User: How can an antibody grip a surface where acidic and basic side chains crowd around small nonpolar patches? That is the problem posed by this site on a DUF5655 domain-containing protein from Youngiibacter.

Target: MDMLSADSLHRFFRADEGRVSLFCCIREAIGAFGDSNEQMGKSQISFGTRRKFAWVWMPVHTGKGRPEGCLVLTLSLRRKADSLRIAEAVEPYPGRWTTHIIISDARDIDDEVRGLIEEAYLLSK

Starting antibody Fv: VH: EVKLLESGGGLVQPGGSQKLSCAASGFTFSSFIMSWVRQAPGKGLEWIGEIIPLTGFKNYTPSLKDKFIISRDNAKNTLYLQMSKVRSEDTALYYCARYESPYTYYWGQGTTLTVSS VL: DIVMTQAAFSNPVTLGTSASISCRSSKSLVEKYGPMRLYWYLQKPGQSPQLLIYQVSKRASGVPDRFSSSGSGTDFTLRISRVEAEDVGVYYCAQTLEKHITFGGGTKLEIK

Predicted complex (target, then binder):
């Protein structure tokens, strides 16, 4: 599986080494469930199998629950997940839930978040 | 079997430098957040810092960041703690620890650093 | 830095009765998106610390149900029902809100 290069990650995250490190931790957590393809867009990095299931991006505004250096992990789910970890969940199409989770520390990727990643991954196949 | 073995402690002079080591075995060392924690005689636990896998990015307790440098050598499965300008307050048992979610750690036995007067 | 404050000694308790250990943080641990990052560790004599409670109230794997914890904001309490001799040790609260761990000073459980 093709992973994005260290140089491209540094450019995407504007040389924020903490965010590059945090992204690598998210990538590792996603990779634990199986192979996926990374794709860099203008404002987000996506992960997909048959379908895209996860996106990592930088919020435009920080503060109020989005501290400096945080990332947003977005997951495609078939249900509205009920968790304190979810910053926002929207249903753009019936039965499709776009679920946003704030990751500001490598240890924010806990069993609850990993469970949501696995659910999104399995749904994408 | 997971093993963490700290070394490099002992008696040191004030103002000196010291480098502690932690030899790891029984797991994929390069994949884990590794931490240093110290405990002065008769005192509580003090987290020093951590080093993130893959990138080697480091986080420190802010008041300690100018005193300590954490590093890792994945080829040697070894975690390091470099300290400078040691003082009597640095006398402590120094633990190497492997992070496991959720904030569970596998701890070594520790190595004792004693700063003479 | 967030400061975590504990009394150095618990009120002495008789084996089989209940004990309570308090912890206060200098800053609210309430987060906008996620559970509070408040943890309890036990360091038994001659041993390294072990996790008892995570995220205020969740017991770590293998921890008996006689251990419980509650609190909100800045004030937290660990409760031990039916204290046993093996519960002797130093109890630390800790917070991880700011990308580093801050331990309280520890509270030694005293048995009458």
């Amino acid at each position: 599986m093709d992973m994005l290069s260290a140089d491209s990650l540094h450019r995407f995250f504007r040389a924020d080494e903490g965010r590059v490190s945090l992204f690598c931790c998210i990538r590792e957590a996603i990779g634990a469930f199986g192979d996926s393809n990374e794709q860099m867009g203008k404002s987000q990095i996506s992960f997909g199998t048959r379908r895209k299931f996860a996106w990592v991006w930088m919020p435009v505004h920080t503060g109020k629950g989005r501290p400096e250096g945080c990332l947003v992990l977005t997951l495609s789910l078939r249900r509205k997940a009920d968790s304190l970890r979810i910053a926002e969940a929207v249903e753009p199409y019936p039965g499709r839930w776009t679920t946003h989770i704030i990751i500001s520390d490598a240890r924010d990727i806990d069993d609850e978040v990993r469970g949501l990643i696995e659910e999104a991954y399995l749904l994408s196949k | 079997e997971v093993k963490l073995l700290e070394s490099g402690g002992g008696l040191v002079q004030p103002g000196g430098s010291q480098k502690l080591s932690c030899a790891a075995s029984g797991f994929t060392f390069s994949s884990f957040i590794m931490s240093w924690v110290r405990q002065a005689p008769g005192k509580g636990l003090e987290w020093i810092g951590e080093i993130i896998p893959l990138t080697g990015f480091k986080n420190y307790t802010p008041s300690l960041k100018d005193k300590f440098i954490i590093s890792r050598d994945n080829a040697k499965n070894t975690l390091y703690l470099q300290m400078s300008k040691v003082r009597s307050e640095d006398t402590a048992l120094y633990y190497c620890a492997r992070y496991e979610s959720p904030y569970t750690y596998y701890w070594g036995q520790g190595t004792t650093l004693t700063v003479s007067s | 830095d967030i400061v975590m404050t504990q009394a150095a000694f618990s009120n002495p308790v008789t084996l089989g009765t209940s004990a309570s250990i308090s912890c206060r943080s200098s800053k609210s641990l309430v987060e906008k998106y996620g559970p509070m990052r408040l943890y309890w560790y036990l360091q038994k004599p001659g041993q390294s610390p072990q996790l008892l409670i995570y995220q205020v109230s969740k017991r770590a794997s293998g921890v008996p149900d006689r251990f419980s914890s509650s609190g909100s904001g800045t004030d937290f309490t660990l409760r031990i029902s039916r204290v046993e001799a093996e519960d002797v040790g130093v109890y630390y609260c800790a917070q991880t809100l700011e990308k580093h761990i801050t331990f309280g000073g520890g509270t030694k459980l005293e048995i009458k």

Reply: Burying a charge costs hydration, so the binder must offer compensation while fitting the patches between. All structures and binding changes here are computed, not observed. H: and L: mark the binder's heavy and light chains, target residues have no prefix, and numbering is sequential along each chain.

Initially, CDR-H2 lies against the helix bearing Ser21, CDR-H3 meets Arg107, and CDR-L1 reaches Ile102 and Asp108. Each candidate is compared with the parent sequence, the best so far.

User: Would H:E50W + H:L54V + L:T96K be a step backward?

Reply: Yes, predicted binding worsens greatly, and no reliable pose emerges. Tryptophan cannot reproduce the salt bridge from H:Glu50 to Arg107, a plausible cost. But H:Leu54, against Cys24 and Glu28, and L:Thr96, grazing Asp105, change too.

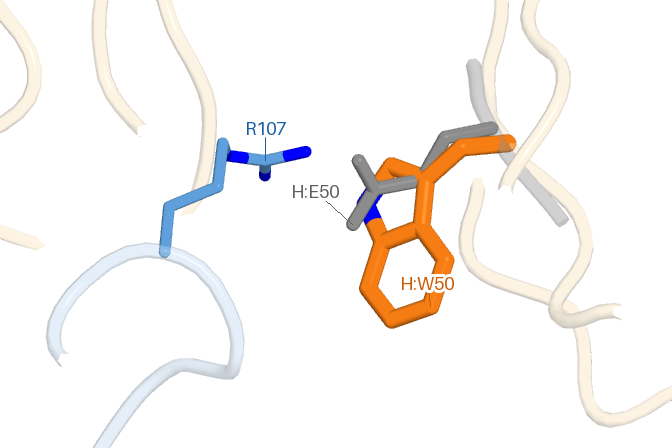
H:E50W near Arg107, overlaid on the parent's pose, with the old side chain gray, the new orange and target residues blue. Here and below, any dashes link polar atoms that lie close in one sampled model; the description keeps to bonds found in a majority of the models.

User: Determine whether binding rises after H:I52V + H:T55S + H:F57Y.

Reply: No, it is predicted to fall steeply, leaving the pose uncertain. In CDR-H2, H:Thr55 hydrogen-bonds to Ser21 and H:Phe57 covers Glu17, Gly18 and Ser21. Trimming methyl groups from H:Thr55 and the lightly touching H:Ile52 may loosen that fit.

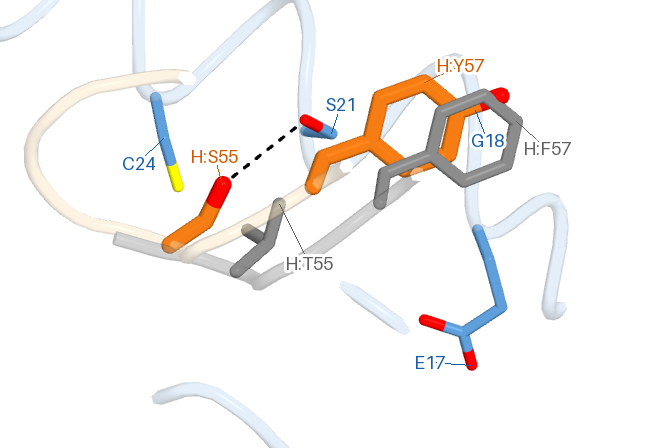
H:F57Y and H:T55S beside Glu17, Gly18, Ser21 and Cys24.

User: Does H:F57Y + H:Y105E + L:G34L reduce affinity?

Reply: No, it raises predicted affinity, and this becomes the parent sequence. L:Leu34 trades glycine's backbone hydrogen bond with Leu84 for packing against Ile102 and Asp108, plausibly covering a nonpolar patch. Nearby, L:Glu31 and L:Tyr33 gain hydrogen bonds to Gly65 and Arg85. H:Tyr57 keeps phenylalanine's contacts, while H:Glu105 has no lasting ones.

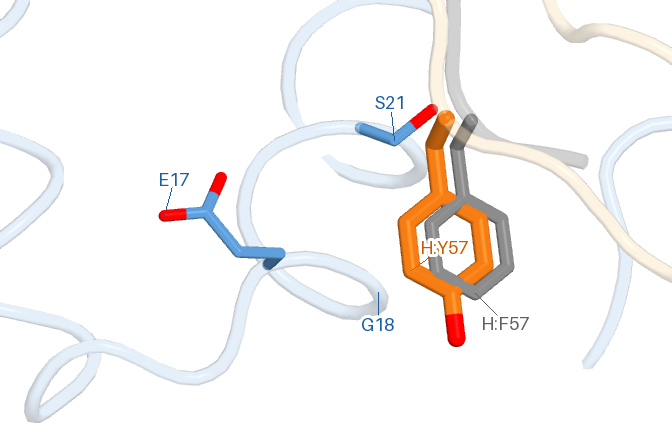
H:F57Y beside Glu17, Gly18 and Ser21.

User: Does the binder bind better with H:L54K + H:Y99R + L:P35F?

Reply: No, far worse in the prediction, with no trustworthy pose. H:Tyr99 rests against Arg107, so arginine there could be repelled. The candidate also puts a charge where H:Leu54 meets Cys24 and removes the rigid L:Pro35 from beside Arg85.

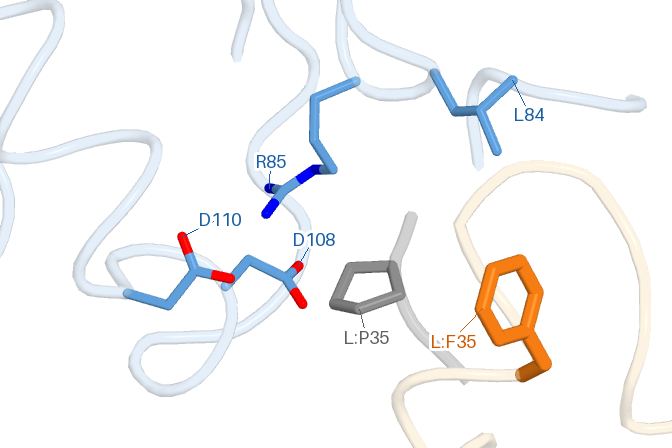
L:P35F overlaid on the parent's pose near Leu84, Arg85, Asp108 and Asp110.

User: True or false: relative to the parent sequence, H:Y57L + L:P35D would favor binding.

Reply: False; it is expected to strongly disfavor binding. Leucine loses the contact with Gly18, where a flat ring can lie close to the helix. L:Asp35 gives up Arg85 and only brushes Leu84, and L:Leu34 slips off Ile102.

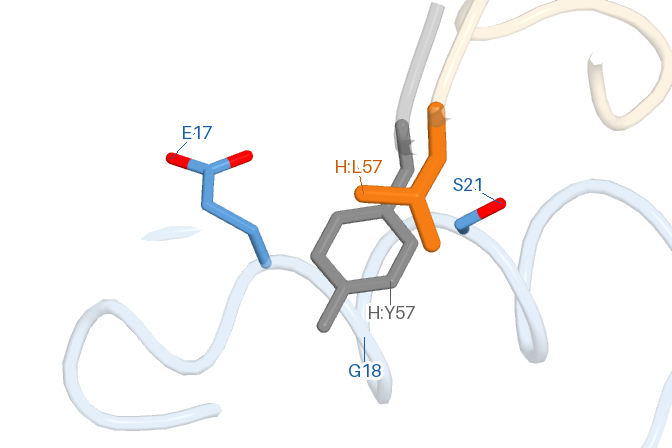
H:Y57L beside Glu17, Gly18 and Ser21.

User: Would H:I52N + L:P35E set the binder back?

Reply: Yes, modelled binding worsens. H:Asn52 turns packing against Ser21 into a hydrogen bond. However, L:Glu35 leaves Arg85 and sits near Glu112, where repulsion may outweigh any gain.

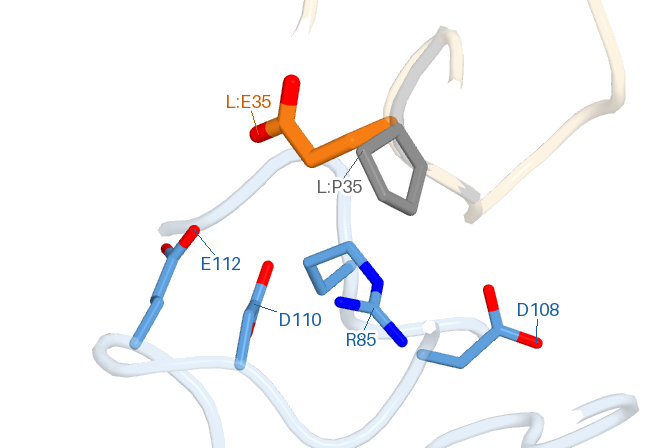
L:P35E among Arg85, Asp108, Asp110 and Glu112.

User: Determine whether binding rises after H:Y57F + L:L34G.

Reply: No, the prediction falls sharply. These reversions show that H:Y105E alone does not explain the earlier gain. Either ring at H:57 touches the same residues, so leucine seems the larger loss. Glycine regains its bond to Leu84, but the packing on Ile102 and Asp108 disappears, along with the neighboring bonds to Gly65 and Arg85.

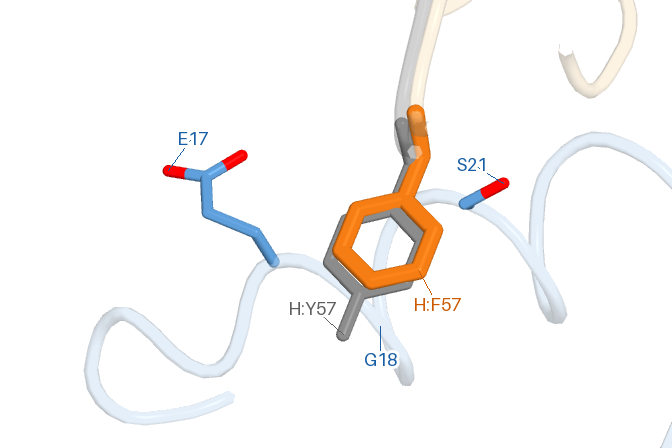
H:Y57F beside Glu17, Gly18 and Ser21.

User: Does H:Y99F + L:I101P reduce affinity?

Reply: Yes, computed affinity drops greatly. Local contacts hardly explain it: H:Phe99 still lies against Arg107, and L:Pro101 skims it as isoleucine does. Proline may distort CDR-L3, or the tyrosine hydroxyl may matter. Elsewhere, L:Glu31 loses Gly65 and Pro67.

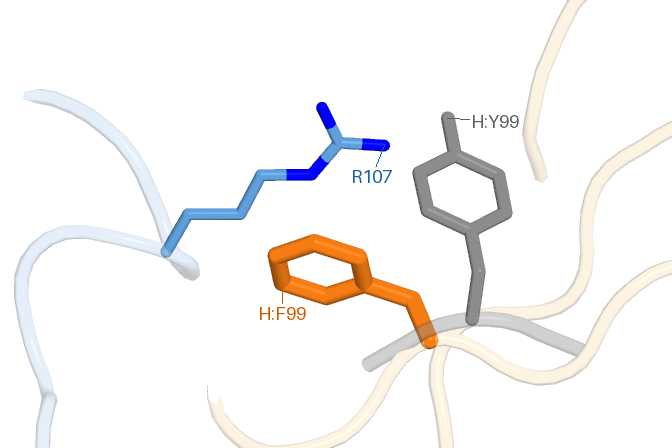
H:Y99F next to Arg107.

User: Is binding better with L:P35Y + L:R37M + L:I101F?

Reply: No, it is predicted to be much worse. L:Tyr35 adds hydrogen bonds to Arg85 and Asp110, and L:Met37 and L:Phe101 settle against Arg107. But the salt bridges from L:Arg37 to Asp105 and Asp108 vanish, probably leaving those acids poorly compensated.

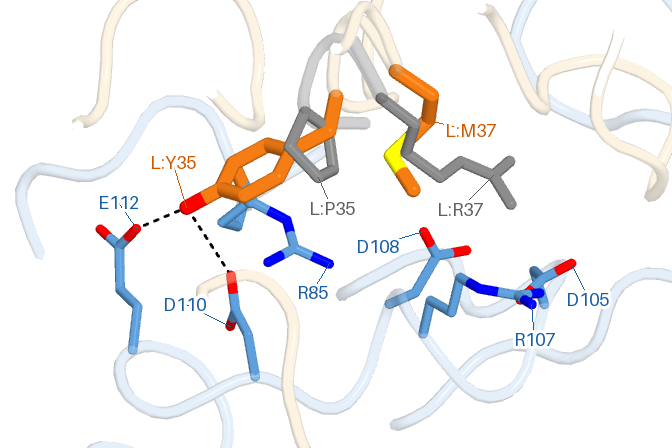
L:P35Y and L:R37M among Arg85, Asp105, Arg107, Asp108, Asp110 and Glu112.

User: True or false: H:I33F + L:Y33T would favor binding.

Reply: False; modelled binding suffers badly, and the pose is unresolved. L:Tyr33 spans Gly65, Ile86, Ala87 and Ile102 while its backbone bonds to Arg85, and threonine is probably too short to cover that surface. H:Ile33, in CDR-H1, only grazes Ala106 and Arg107.

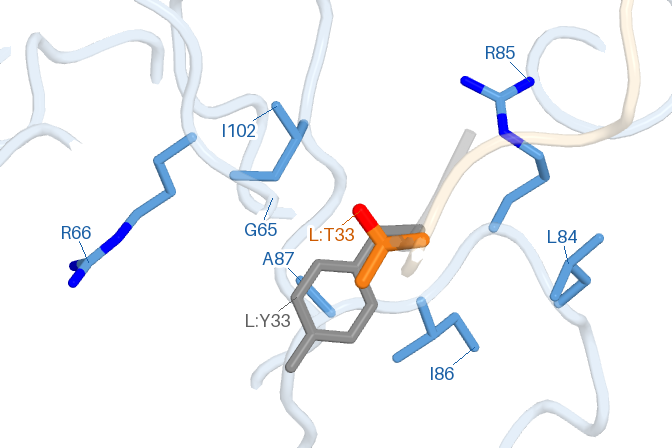
L:Y33T near Gly65, Arg85, Ile86, Ala87 and Ile102.

User: Would H:E100Y + L:Y33I be a step backward?

Reply: Yes, a large predicted one, again without a dependable pose. H:Glu100 has no stable target contact, which casts suspicion on losing L:Tyr33. Nonpolar character alone apparently cannot replace the broad ring, though neither mutation is isolated.

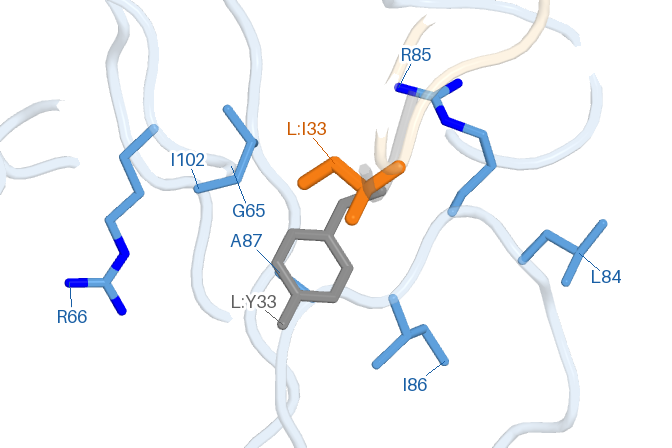
L:Y33I near Gly65, Arg85, Ile86, Ala87 and Ile102.

User: Determine whether binding rises after H:I33F + L:E31T.

Reply: No, it is expected to fall a long way. H:Phe33 reaches Cys25 and Ala106, but L:Thr31 loses glutamate's bond to the Gly65 backbone and its contact with Pro67. Neighboring residues release Ile86 and Ile102, suggesting that the longer side chain helps seat CDR-L1.

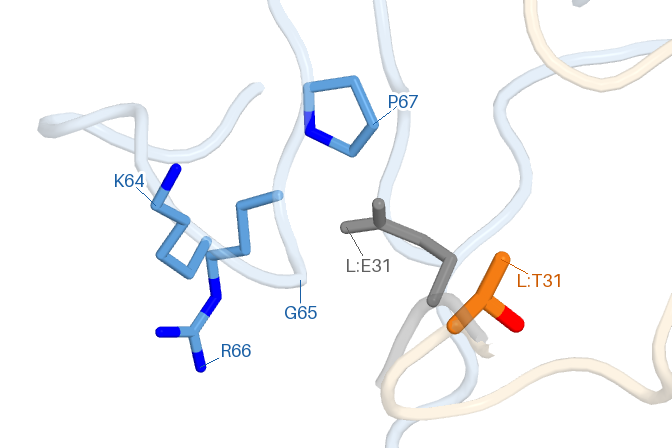
L:E31T beside Lys64, Gly65, Arg66 and Pro67.

User: Does H:T55I + H:Y57H + L:P35K reduce affinity?

Reply: Yes, it reduces predicted affinity, although L:Lys35 forms a salt bridge with Glu112. H:Ile55 shifts to Val20 and Cys24, lacking a hydroxyl for Ser21, and the smaller H:His57 retains only Gly18. An exposed ion pair may not repay those losses.

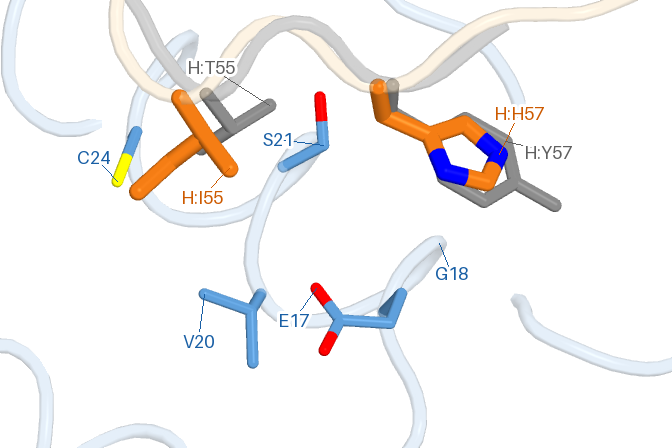
H:T55I and H:Y57H along Glu17, Gly18, Val20, Ser21 and Cys24.

User: Does the binder bind better with H:P53V + L:I101F?

Reply: Yes, better in the prediction, making this the parent sequence. In CDR-L3, L:Phe101 lies against Arg107, which isoleucine scarcely reaches, and aromatic faces suit arginine's flat, charged group. This time L:Arg37 is retained. H:Val53, like proline, has no persistent contact, but may help indirectly, since H:Ile52 now meets Cys25.

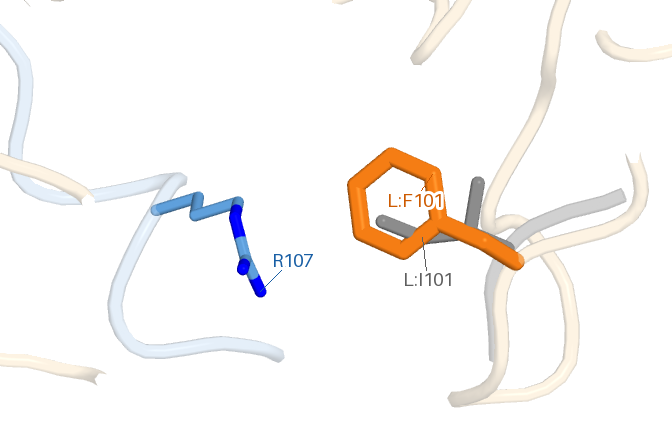
L:I101F next to Arg107.

User: True or false: H:I33M + H:S101G + L:L34F would favor binding.

Reply: False; predicted binding is far weaker. H:Gly101 loses serine's hydrogen bond to Arg114, and H:Met33 eases away from Arg107. L:Phe34 keeps Asp108 but swaps Pro67, Ile102 and Ser104 for Arg85, suggesting that the ring fits leucine's niche poorly.

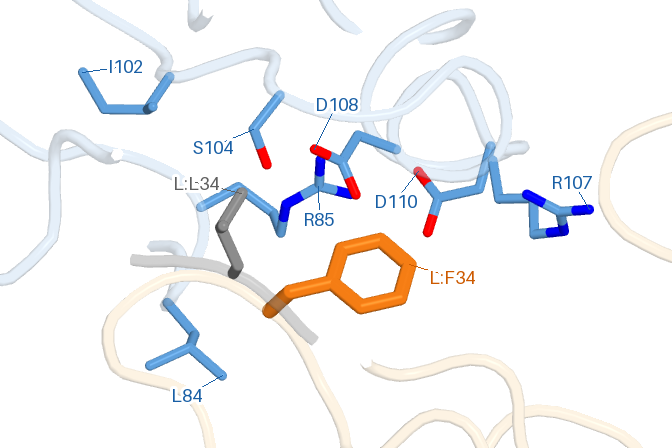
L:L34F among Leu84, Arg85, Ile102, Ser104, Arg107, Asp108 and Asp110.

User: Would H:L54I + H:Y99L + L:R37L set the binder back?

Reply: Yes, computed binding worsens severely, with no credible pose. The candidate removes the H:Tyr99 ring from Arg107 and the L:Arg37 charge from Asp105 and Asp108. Either seems costlier than reshaping H:Leu54 beside Cys24 and Glu28.

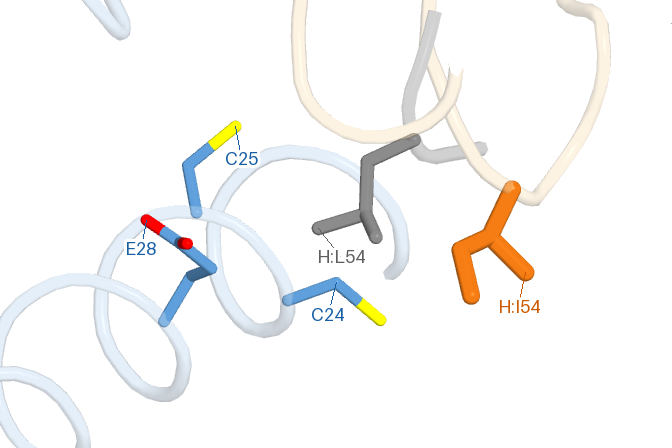
H:L54I overlaid on the parent's pose near Cys24, Cys25 and Glu28.

User: Determine whether binding rises after H:M34E + H:I52Y.

Reply: Yes, it is predicted to rise, and both mutations are kept. H:Tyr52 covers Ser21 as well as Cys25, plausibly filling space beside these small residues. H:Ser31 gains a backbone hydrogen bond to Glu28, though H:Leu54 leaves Cys24. Position H:34 has no steady contact before or after, so its contribution is unclear.

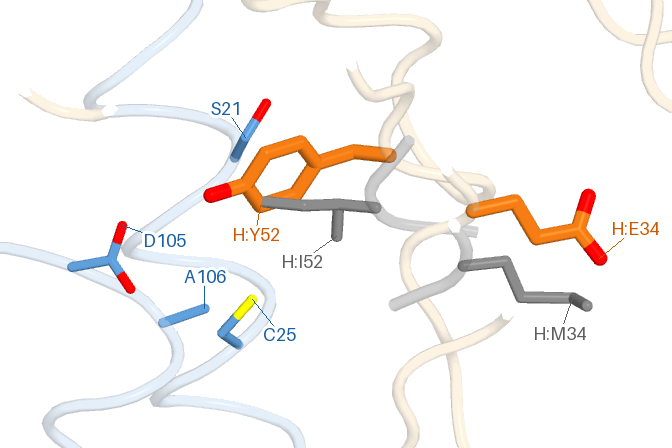
H:I52Y and H:M34E with Ser21, Cys25, Asp105 and Ala106.

User: Which design is best overall?

Reply: That last candidate, predicted to bind far better than the start, with a confidently modelled interface. It carries H:M34E + H:I52Y + H:P53V + H:F57Y + H:Y105E + L:G34L + L:I101F.

Final sequence: VH: EVKLLESGGGLVQPGGSQKLSCAASGFTFSSFIESWVRQAPGKGLEWIGEIYVLTGYKNYTPSLKDKFIISRDNAKNTLYLQMSKVRSEDTALYYCARYESPYTEYWGQGTTLTVSS VL: DIVMTQAAFSNPVTLGTSASISCRSSKSLVEKYLPMRLYWYLQKPGQSPQLLIYQVSKRASGVPDRFSSSGSGTDFTLRISRVEAEDVGVYYCAQTLEKHFTFGGGTKLEIK

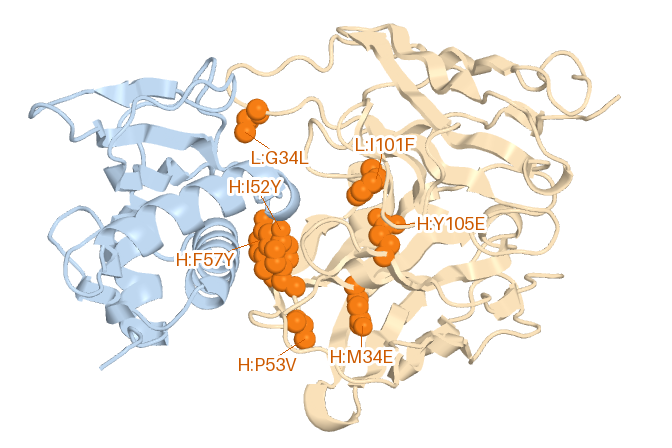
The final complex, with the target pale blue, the binder pale orange and the changed side chains as orange spheres.

User: What does this target want from a binder?

Reply: Since mutations come in groups, individual roles remain inferences. Around Arg107, the predictions favor aromatic side chains at H:Tyr99, H:Tyr103 and L:Phe101, with H:Glu50 as the countercharge. Beside it, they favor positive L:Arg37 for Asp108 and the H:Ser101 hydroxyl for Arg114.

Along the Ser21 helix, they favor broad rings at H:Tyr52 and H:Tyr57 and a hydrogen bond from H:Thr55. Over Ile102, they favor aromatic L:Tyr33 and aliphatic L:Leu34, with L:Pro35 next to Arg85.

They argue against shrinking those rings, removing the salt bridges, placing an acid at L:35, or putting glycine or phenylalanine at L:34. New contacts generally fail to rescue a candidate that gives up established ones.